The binder covers a mostly helical surface of an archaeal ArnR1-like winged helix-turn-helix domain-containing protein, where hydrophobic side chains lie among charged and polar ones next to the C-terminal loop. The binder is a nanobody (VHH), and residues are numbered sequentially along each chain. None of these designs has been made or assayed; all structures and binding effects are computed.

Target sequence: MKARRVERRSQIKIIADILDAIVKVGDARVTYILTAANLSYDRLQRYLNLLLRQGLILERVENDVKIYSITKKGLDFLREFKRIEEFAKAFGIPV

Starting binder sequence: QLQLVESGGGLVQAGGSLRLSCTASGSTILMGWFRQGPGKEREFVAYILVQFGLTYYADSVKGRFTISRDNAKNTLYLQMNSLKSEDTAVYYCAAIPRTPVKDLVWGKGTRVTVSS

This is the structural model for those sequences.
Amino acid sequence: MKARRVERRSQIKIIADILDAIVKVGDARVTYILTAANLSYDRLQRYLNLLLRQGLILERVENDVKIYSITKKGLDFLREFKRIEEFAKAFGIPV
Amino acid sequence: QLQLVESGGGLVQAGGSLRLSCTASGSTILMGWFRQGPGKEREFVAYILVQFGLTYYADSVKGRFTISRDNAKNTLYLQMNSLKSEDTAVYYCAAIPRTPVKDLVWGKGTRVTVSS
């Protein structure tokens, strides 16, 4: 049985997993993203802040709960992600 | 064909700083820096995802090196601070062009020598 370690994911793969989780439900809470993207709370918060700053996601508050949704730029990332990952693997760029 | 032209290499004392530049002749998805030290294999330094502004660093340079890009000039920068003798290398700019190709594009490199 192989180990269940996923910490070797590239940062671009982690971002794609977060965005894919958000897309699947449309409007996502932190607790859902944690499980779906397999991240610790602290790591997820760092990525969410990064994605907000770079405009890949939006945040809003509904009934005192933070909700995240994807932007066009975030959808563009998902469209480009596999090509970027394939090139990175082929040429020794960390994934 | 995409072309990459590096500049800014030179001789610098340990603890000093140096800024490398790389100008691209066309559109890129990813730009980055690699380096090859004496007797060593080429190793990754840092990259930026051009459209998304997302950056990544090798552990050996985190906190000392900063990658950035001027989109209007199509120019990539590497600010290298707190330089060490082990940073001595030829630094290569590399890119994934926007047009679908199978290979990275590489610059000719710029030499950085860090003296004690």

At the start, binder F52, L54 and Y56 cover the region around target I12 and F77. The backbone of binder residues 97 to 99 hydrogen-bonds to target R83, while binder F34, F44 and Y47 meet the target's loop at I93. Each candidate is compared with its parent sequence, the best design up to that point.

## Candidate 1: P97->D/T99->S

The predicted outcome of P97->D/T99->S for engagement of the target is a loss. Neither new residue keeps the backbone hydrogen bond to target R83, and binder I29 also loses contact with that arginine. Proline restricts backbone geometry, so its removal may loosen the loop, although the effects of the paired mutations cannot be separated. The parent sequence is kept.

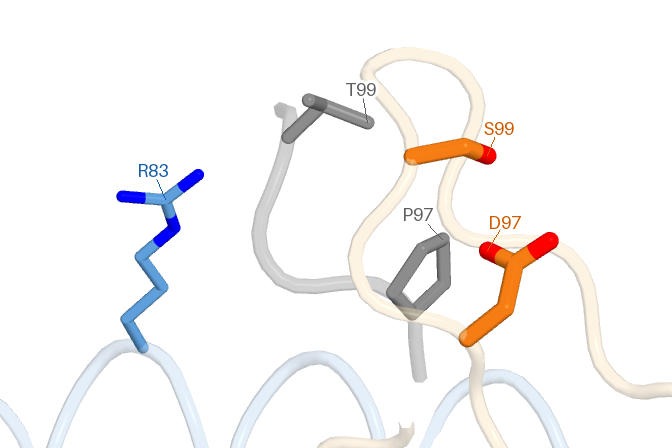
P97->D/T99->S beside target R83, with old side chains in gray, new ones in orange and the target in blue. Dashes in these pictures mark polar contacts in a single prediction; only those that persist from model to model count as bonds in the text.

## Candidate 2: I96->Y

With I96->Y, the design is a weaker predicted binder than the parent sequence. Binder I96 rests against target F87, whereas the tyrosine variant cannot be placed reliably on the target. A larger ring bearing a hydroxyl may fit this hydrophobic spot poorly. Isoleucine stays.

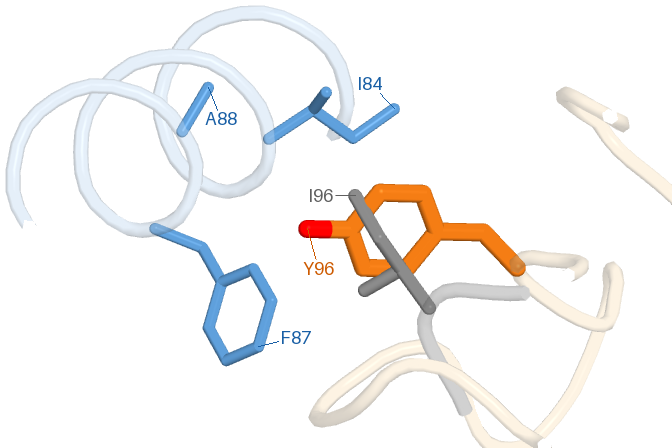
I96->Y with target I84, F87 and A88.

## Candidate 3: F52->L/V101->Y

In the model, F52->L/V101->Y leaves the binder about as sticky toward the target as before. The pose shifts, and binder residue 52 trades target K73 and D76 for I15, Q54 and L56 while keeping F77. Binder Y101 makes no lasting contact where valine grazed target R83 and F87. Leucine seems to find alternative hydrophobic packing, but neither mutation is carried forward.

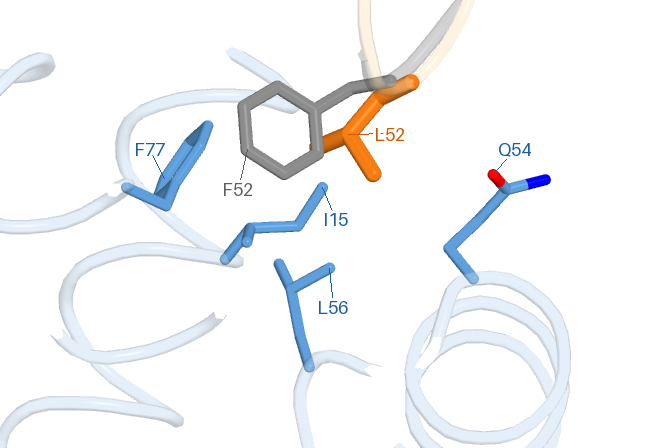
F52->L with target I15, Q54, L56 and F77, the old binder superimposed on the new pose.

## Candidate 4: I29->T

The I29->T variant is predicted to bind the target less well. Binder I29 lies against target R83 and I84, and with threonine no dependable pose emerges. The smaller, more polar side chain is plausibly a poorer partner for the nonpolar parts of those residues. The mutation is dropped.

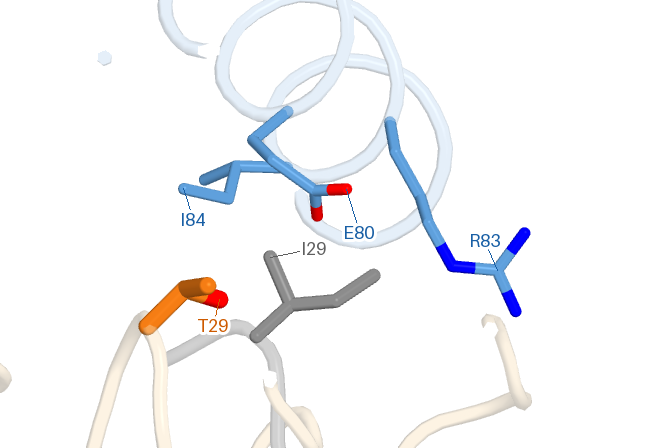
I29->T with target E80, R83 and I84.

## Candidate 5: D103->I

The computed result of D103->I is essentially no change in engagement. Binder D103 only brushes target F87 and F91, and isoleucine brushes F91 alone, so the added hydrophobic surface appears to go largely unused. Elsewhere, binder L30 gains target I93, while binder I29 loses its packing and P97 its hydrogen bond. The parent sequence stands.

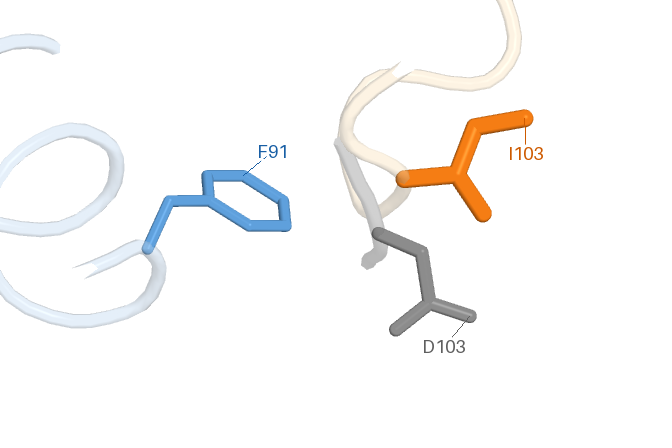
D103->I beside target F91.

## Candidate 6: K102->V

With K102->V, the design is a stronger predicted binder than the parent sequence. Binder K102 skims target F87 and F91, and valine only skims R83, but the pose shifts. Binder L30 and F34 now meet target F87 and binder I29 reaches target E80, while contacts with target K73, D76 and P94 are lost. The benefit probably comes from this repositioning. K102->V enters the parent sequence.

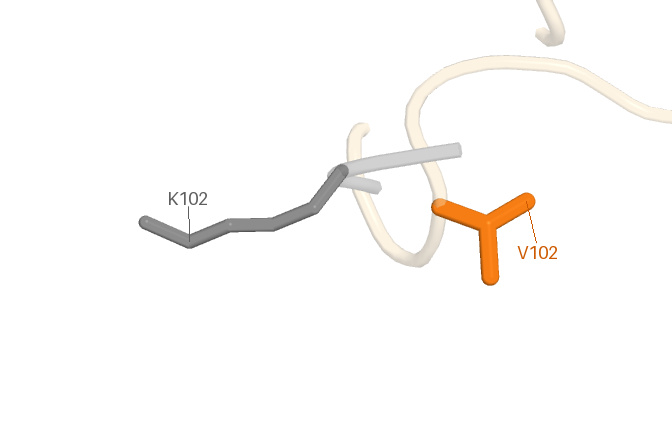
K102->V, with the old binder superimposed on the new pose and no target residue near enough to draw.

## Candidate 7: D103->I

Applied to the new parent sequence, D103->I renders the modelled binder far less sticky toward the target. Binder D103 has no persistent contact, yet the variant yields no reliable pose, so contacts do not explain the loss. The same mutation is neutral beside K102, which suggests that its effect depends on the neighboring loop sequence. Aspartate is retained.

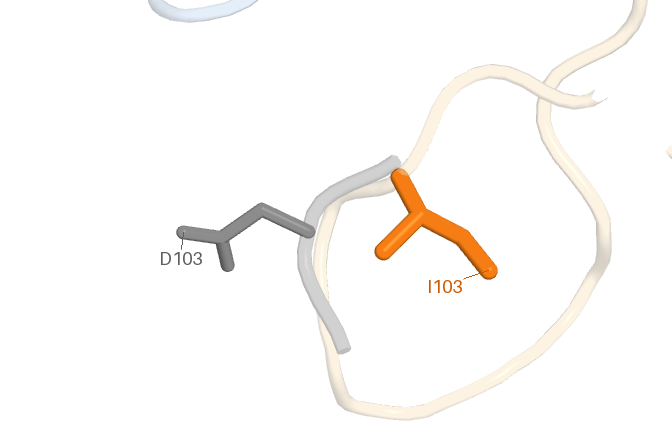
D103->I, with no target residue close enough to show.

## Candidate 8: L54->F/V102->R

The L54->F/V102->R variant is expected to bind the target better. In the parent pose, binder L54 contacts target Q11 and I12; phenylalanine keeps these and adds I15, L50, Q54 and F77 as the pose shifts again. Binder R102 only grazes target F87, much as valine grazed R83.

Binder L30 moves from target F87 to I84, binder F44 and F52 regain target P94 and K73, respectively, and binder F34 leaves target F87 and F91. The larger ring plausibly fills a hydrophobic patch between helices, though this candidate alone cannot assign the credit. Both mutations are carried forward.

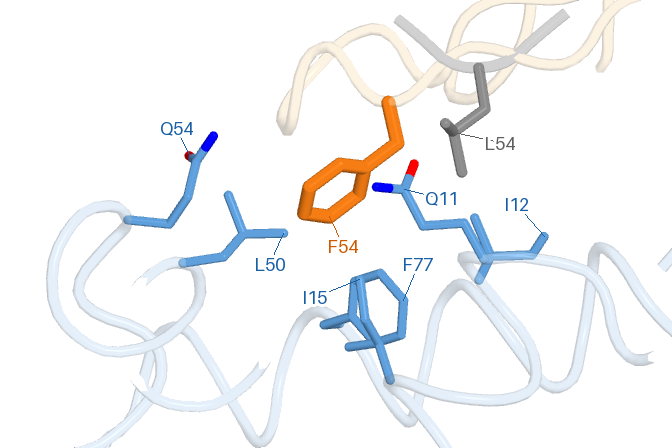
L54->F among target Q11, I12, I15, L50, Q54 and F77.

## Candidate 9: F52->N/L104->I

For F52->N/L104->I, the predicted outcome is a large loss of engagement. In the parent sequence, binder F52 lies against target L56, K73 and F77, and binder L104 against target F87, F91 and I93. The variant has no trustworthy pose. Polar asparagine may suit the first patch poorly, and beta-branched isoleucine may misfit the second; either could be responsible. Neither is kept.

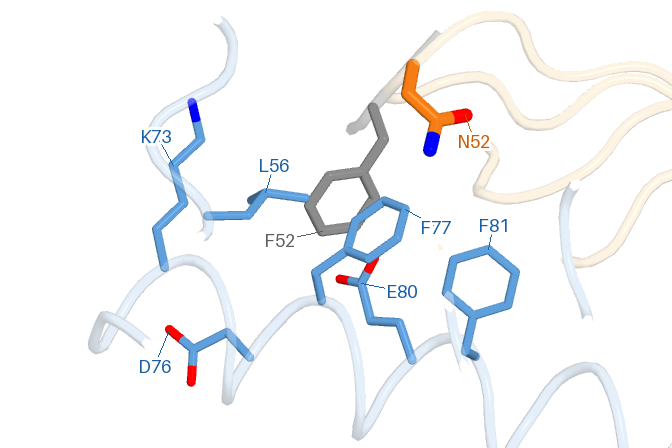
F52->N with target L56, K73, D76, F77, E80 and F81.

## Candidate 10: V101->P

With V101->P, the design is a far weaker predicted binder than the parent sequence. The backbone hydrogen bond from binder residue 101 to target R83 disappears, as does packing of binder I29 on that arginine. New contacts, including binder W106 on target F91, do not compensate. Proline lacks an amide hydrogen and constrains the chain, so it probably disturbs the loop's fit around target R83. Valine stays.

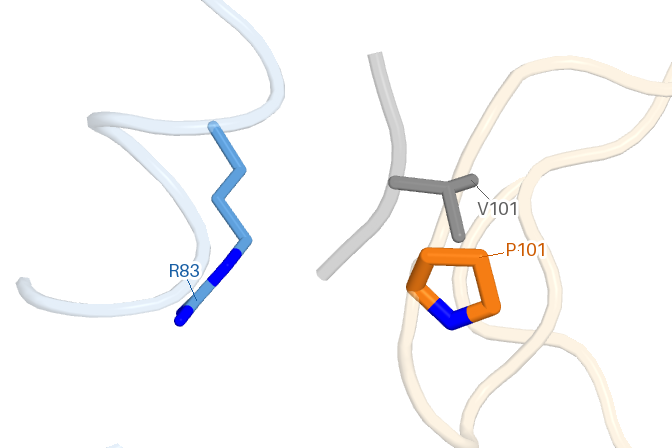
V101->P beside target R83.

## Candidate 11: T28->A

In the model, T28->A makes the binder stickier toward the target. Neither threonine nor alanine holds a stable contact with the target, so the contacts leave this gain unexplained. An indirect effect on the neighboring binder residues I29 and L30 is possible. T28->A joins the parent sequence.

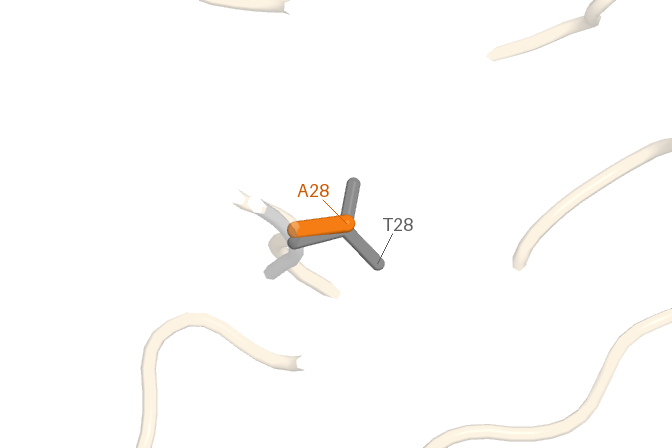
T28->A, with no target residue within drawing range.

## Candidate 12: F52->T

The F52->T variant is predicted to bind the target much worse. Binder F52 packs against target L56, K73 and F77, and in this parent sequence also forms a backbone hydrogen bond to target Q54. Threonine only brushes target Q54, L56 and F77, and appears too short to cover the patch. Binder F44 and Y47 also lose interactions with target P94. The mutation is discarded.

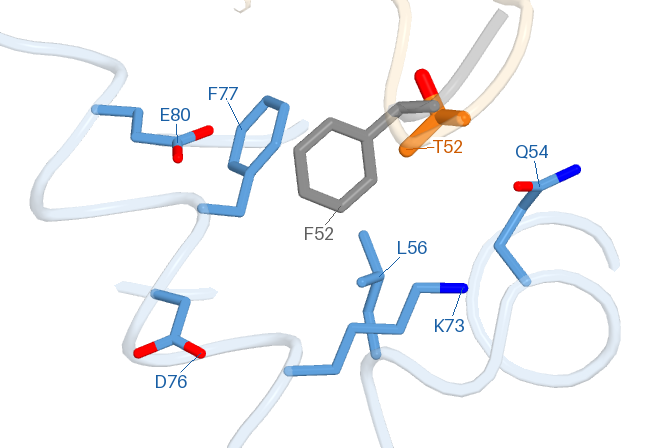
F52->T with target Q54, L56, K73, D76, F77 and E80.

## Candidate 13: T99->E

The computed effect of T99->E on engagement is negligible. Glutamate preserves the backbone hydrogen bond that binder T99 makes to target R83. A main-chain contact can survive a change of side chain if the loop keeps its shape, as seems to happen here. The parent sequence keeps threonine.

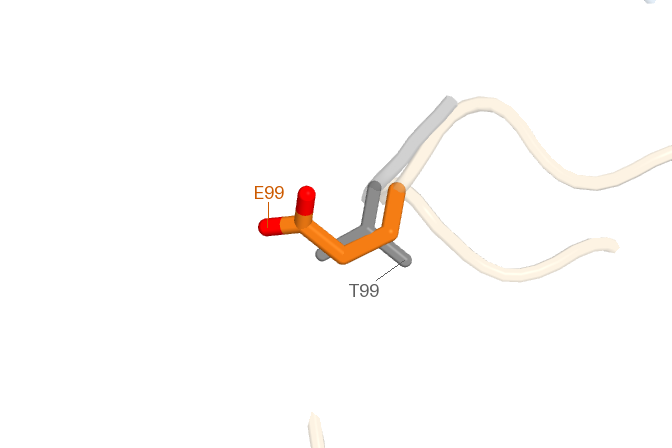
T99->E, with no target residue near enough to be drawn.

## Candidate 14: F52->Y

With F52->Y, the design is expected to be a much weaker binder than the parent sequence. The ring still meets target L56, K73 and F77, but the backbone hydrogen bond to target Q54 is gone. Binder L30 and I96 lose target I84, and binder F54 exchanges target I12 for L56. Accommodating the added hydroxyl may displace the binder enough to disturb distant packing. Phenylalanine remains.

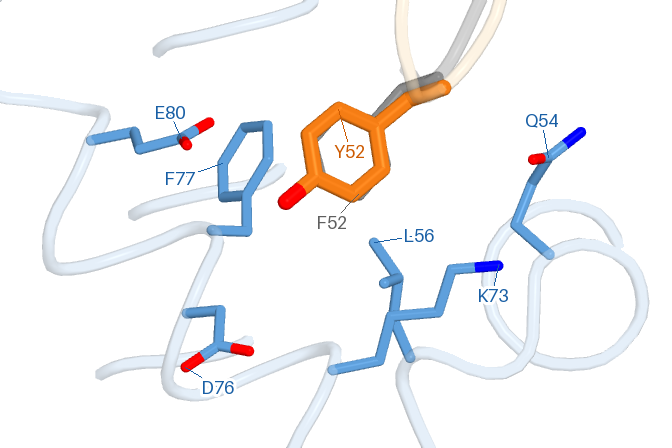
F52->Y with target Q54, L56, K73, D76, F77 and E80.

## Candidate 15: Y47->I

As modelled, Y47->I renders the binder far less sticky toward the target. Binder Y47 spans target I12, I93 and P94 and hydrogen-bonds to the P94 backbone; isoleucine retains only I93. Binder I29, L30 and L49 lose contacts too. Hydrophobicity alone seems insufficient where tyrosine supplies both a broad ring and a hydroxyl. The mutation is not adopted.

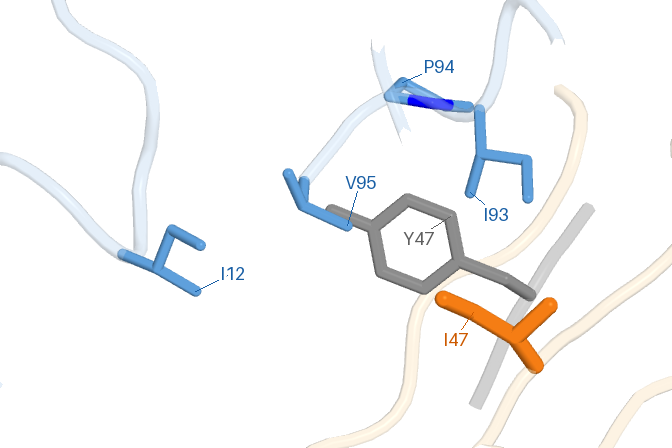
Y47->I with target I12, I93, P94 and V95.

## Candidate 16: L104->F

The L104->F variant is predicted to bind the target about equally well. Leucine and phenylalanine both sit against target F87, F91 and I93. This patch appears to accept either hydrophobic shape, with no evident reward for an aromatic ring. Leucine stays in the parent sequence.

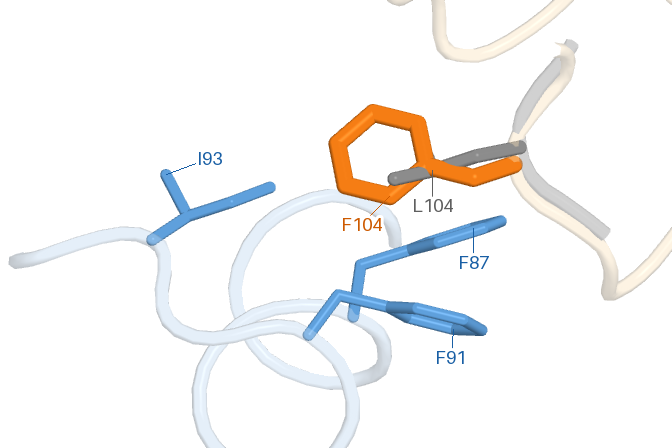
L104->F with target F87, F91 and I93.

## Candidate 17: F54->L

The predicted outcome of F54->L is a large drop in engagement. Leucine keeps target I15, L50 and F77 but loses I12 and Q54. Binder I29, L30 and Y47 also shed contacts, which new ones from binder T55 and Y56 to target Q11 do not offset. Because binder R102 is unchanged, this reversal isolates position 54 and supports a contribution from the larger ring. Phenylalanine is retained.

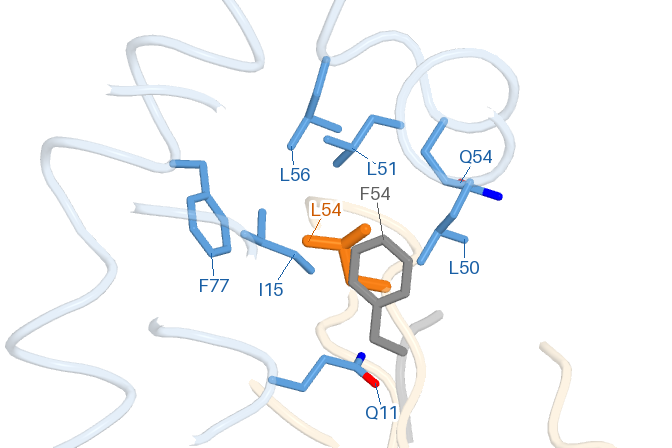
F54->L with target Q11, I15, L50, L51, Q54, L56 and F77.

## The resulting design

The best design is candidate 11, which carries T28->A/L54->F/K102->R relative to the start. It is predicted to bind far better than the starting sequence, and its interface is modelled with confidence.

Final binder sequence: QLQLVESGGGLVQAGGSLRLSCTASGSAILMGWFRQGPGKEREFVAYILVQFGFTYYADSVKGRFTISRDNAKNTLYLQMNSLKSEDTAVYYCAAIPRTPVRDLVWGKGTRVTVSS

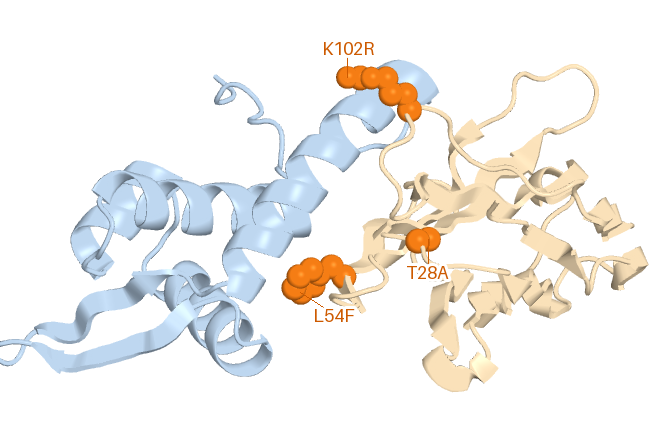
The whole final complex, with the target in pale blue, the binder in pale orange and side chains that differ from the start as orange spheres.

## What the target wants from a binder

The predictions favor phenylalanine at binder positions 52 and 54, covering the hydrophobic surface around target F77, and tyrosine at 47, bridging target I12 and the loop at P94. They disfavor threonine or tyrosine at binder position 52, leucine at 54 and isoleucine at 47. Leucine at 52 is tolerated in the starting sequence alongside V101->Y.

Along the target helix from E80 to F91, the predictions favor isoleucine at binder positions 29 and 96 over threonine and tyrosine, respectively, and accept leucine or phenylalanine at 104. Binder P97, R98, T99 and V101 hold target R83 through their backbone, and binder R98 adds a salt bridge to target E80. Loop shape appears important here: glutamate is tolerated at 99, but P97->D/T99->S and proline at 101 are best avoided.

At the binder's periphery, the predictions favor A28 and accommodate R102, whose own contribution is not isolated. They give no support to isoleucine at 103, which is neutral in one sequence and strongly unfavorable in another.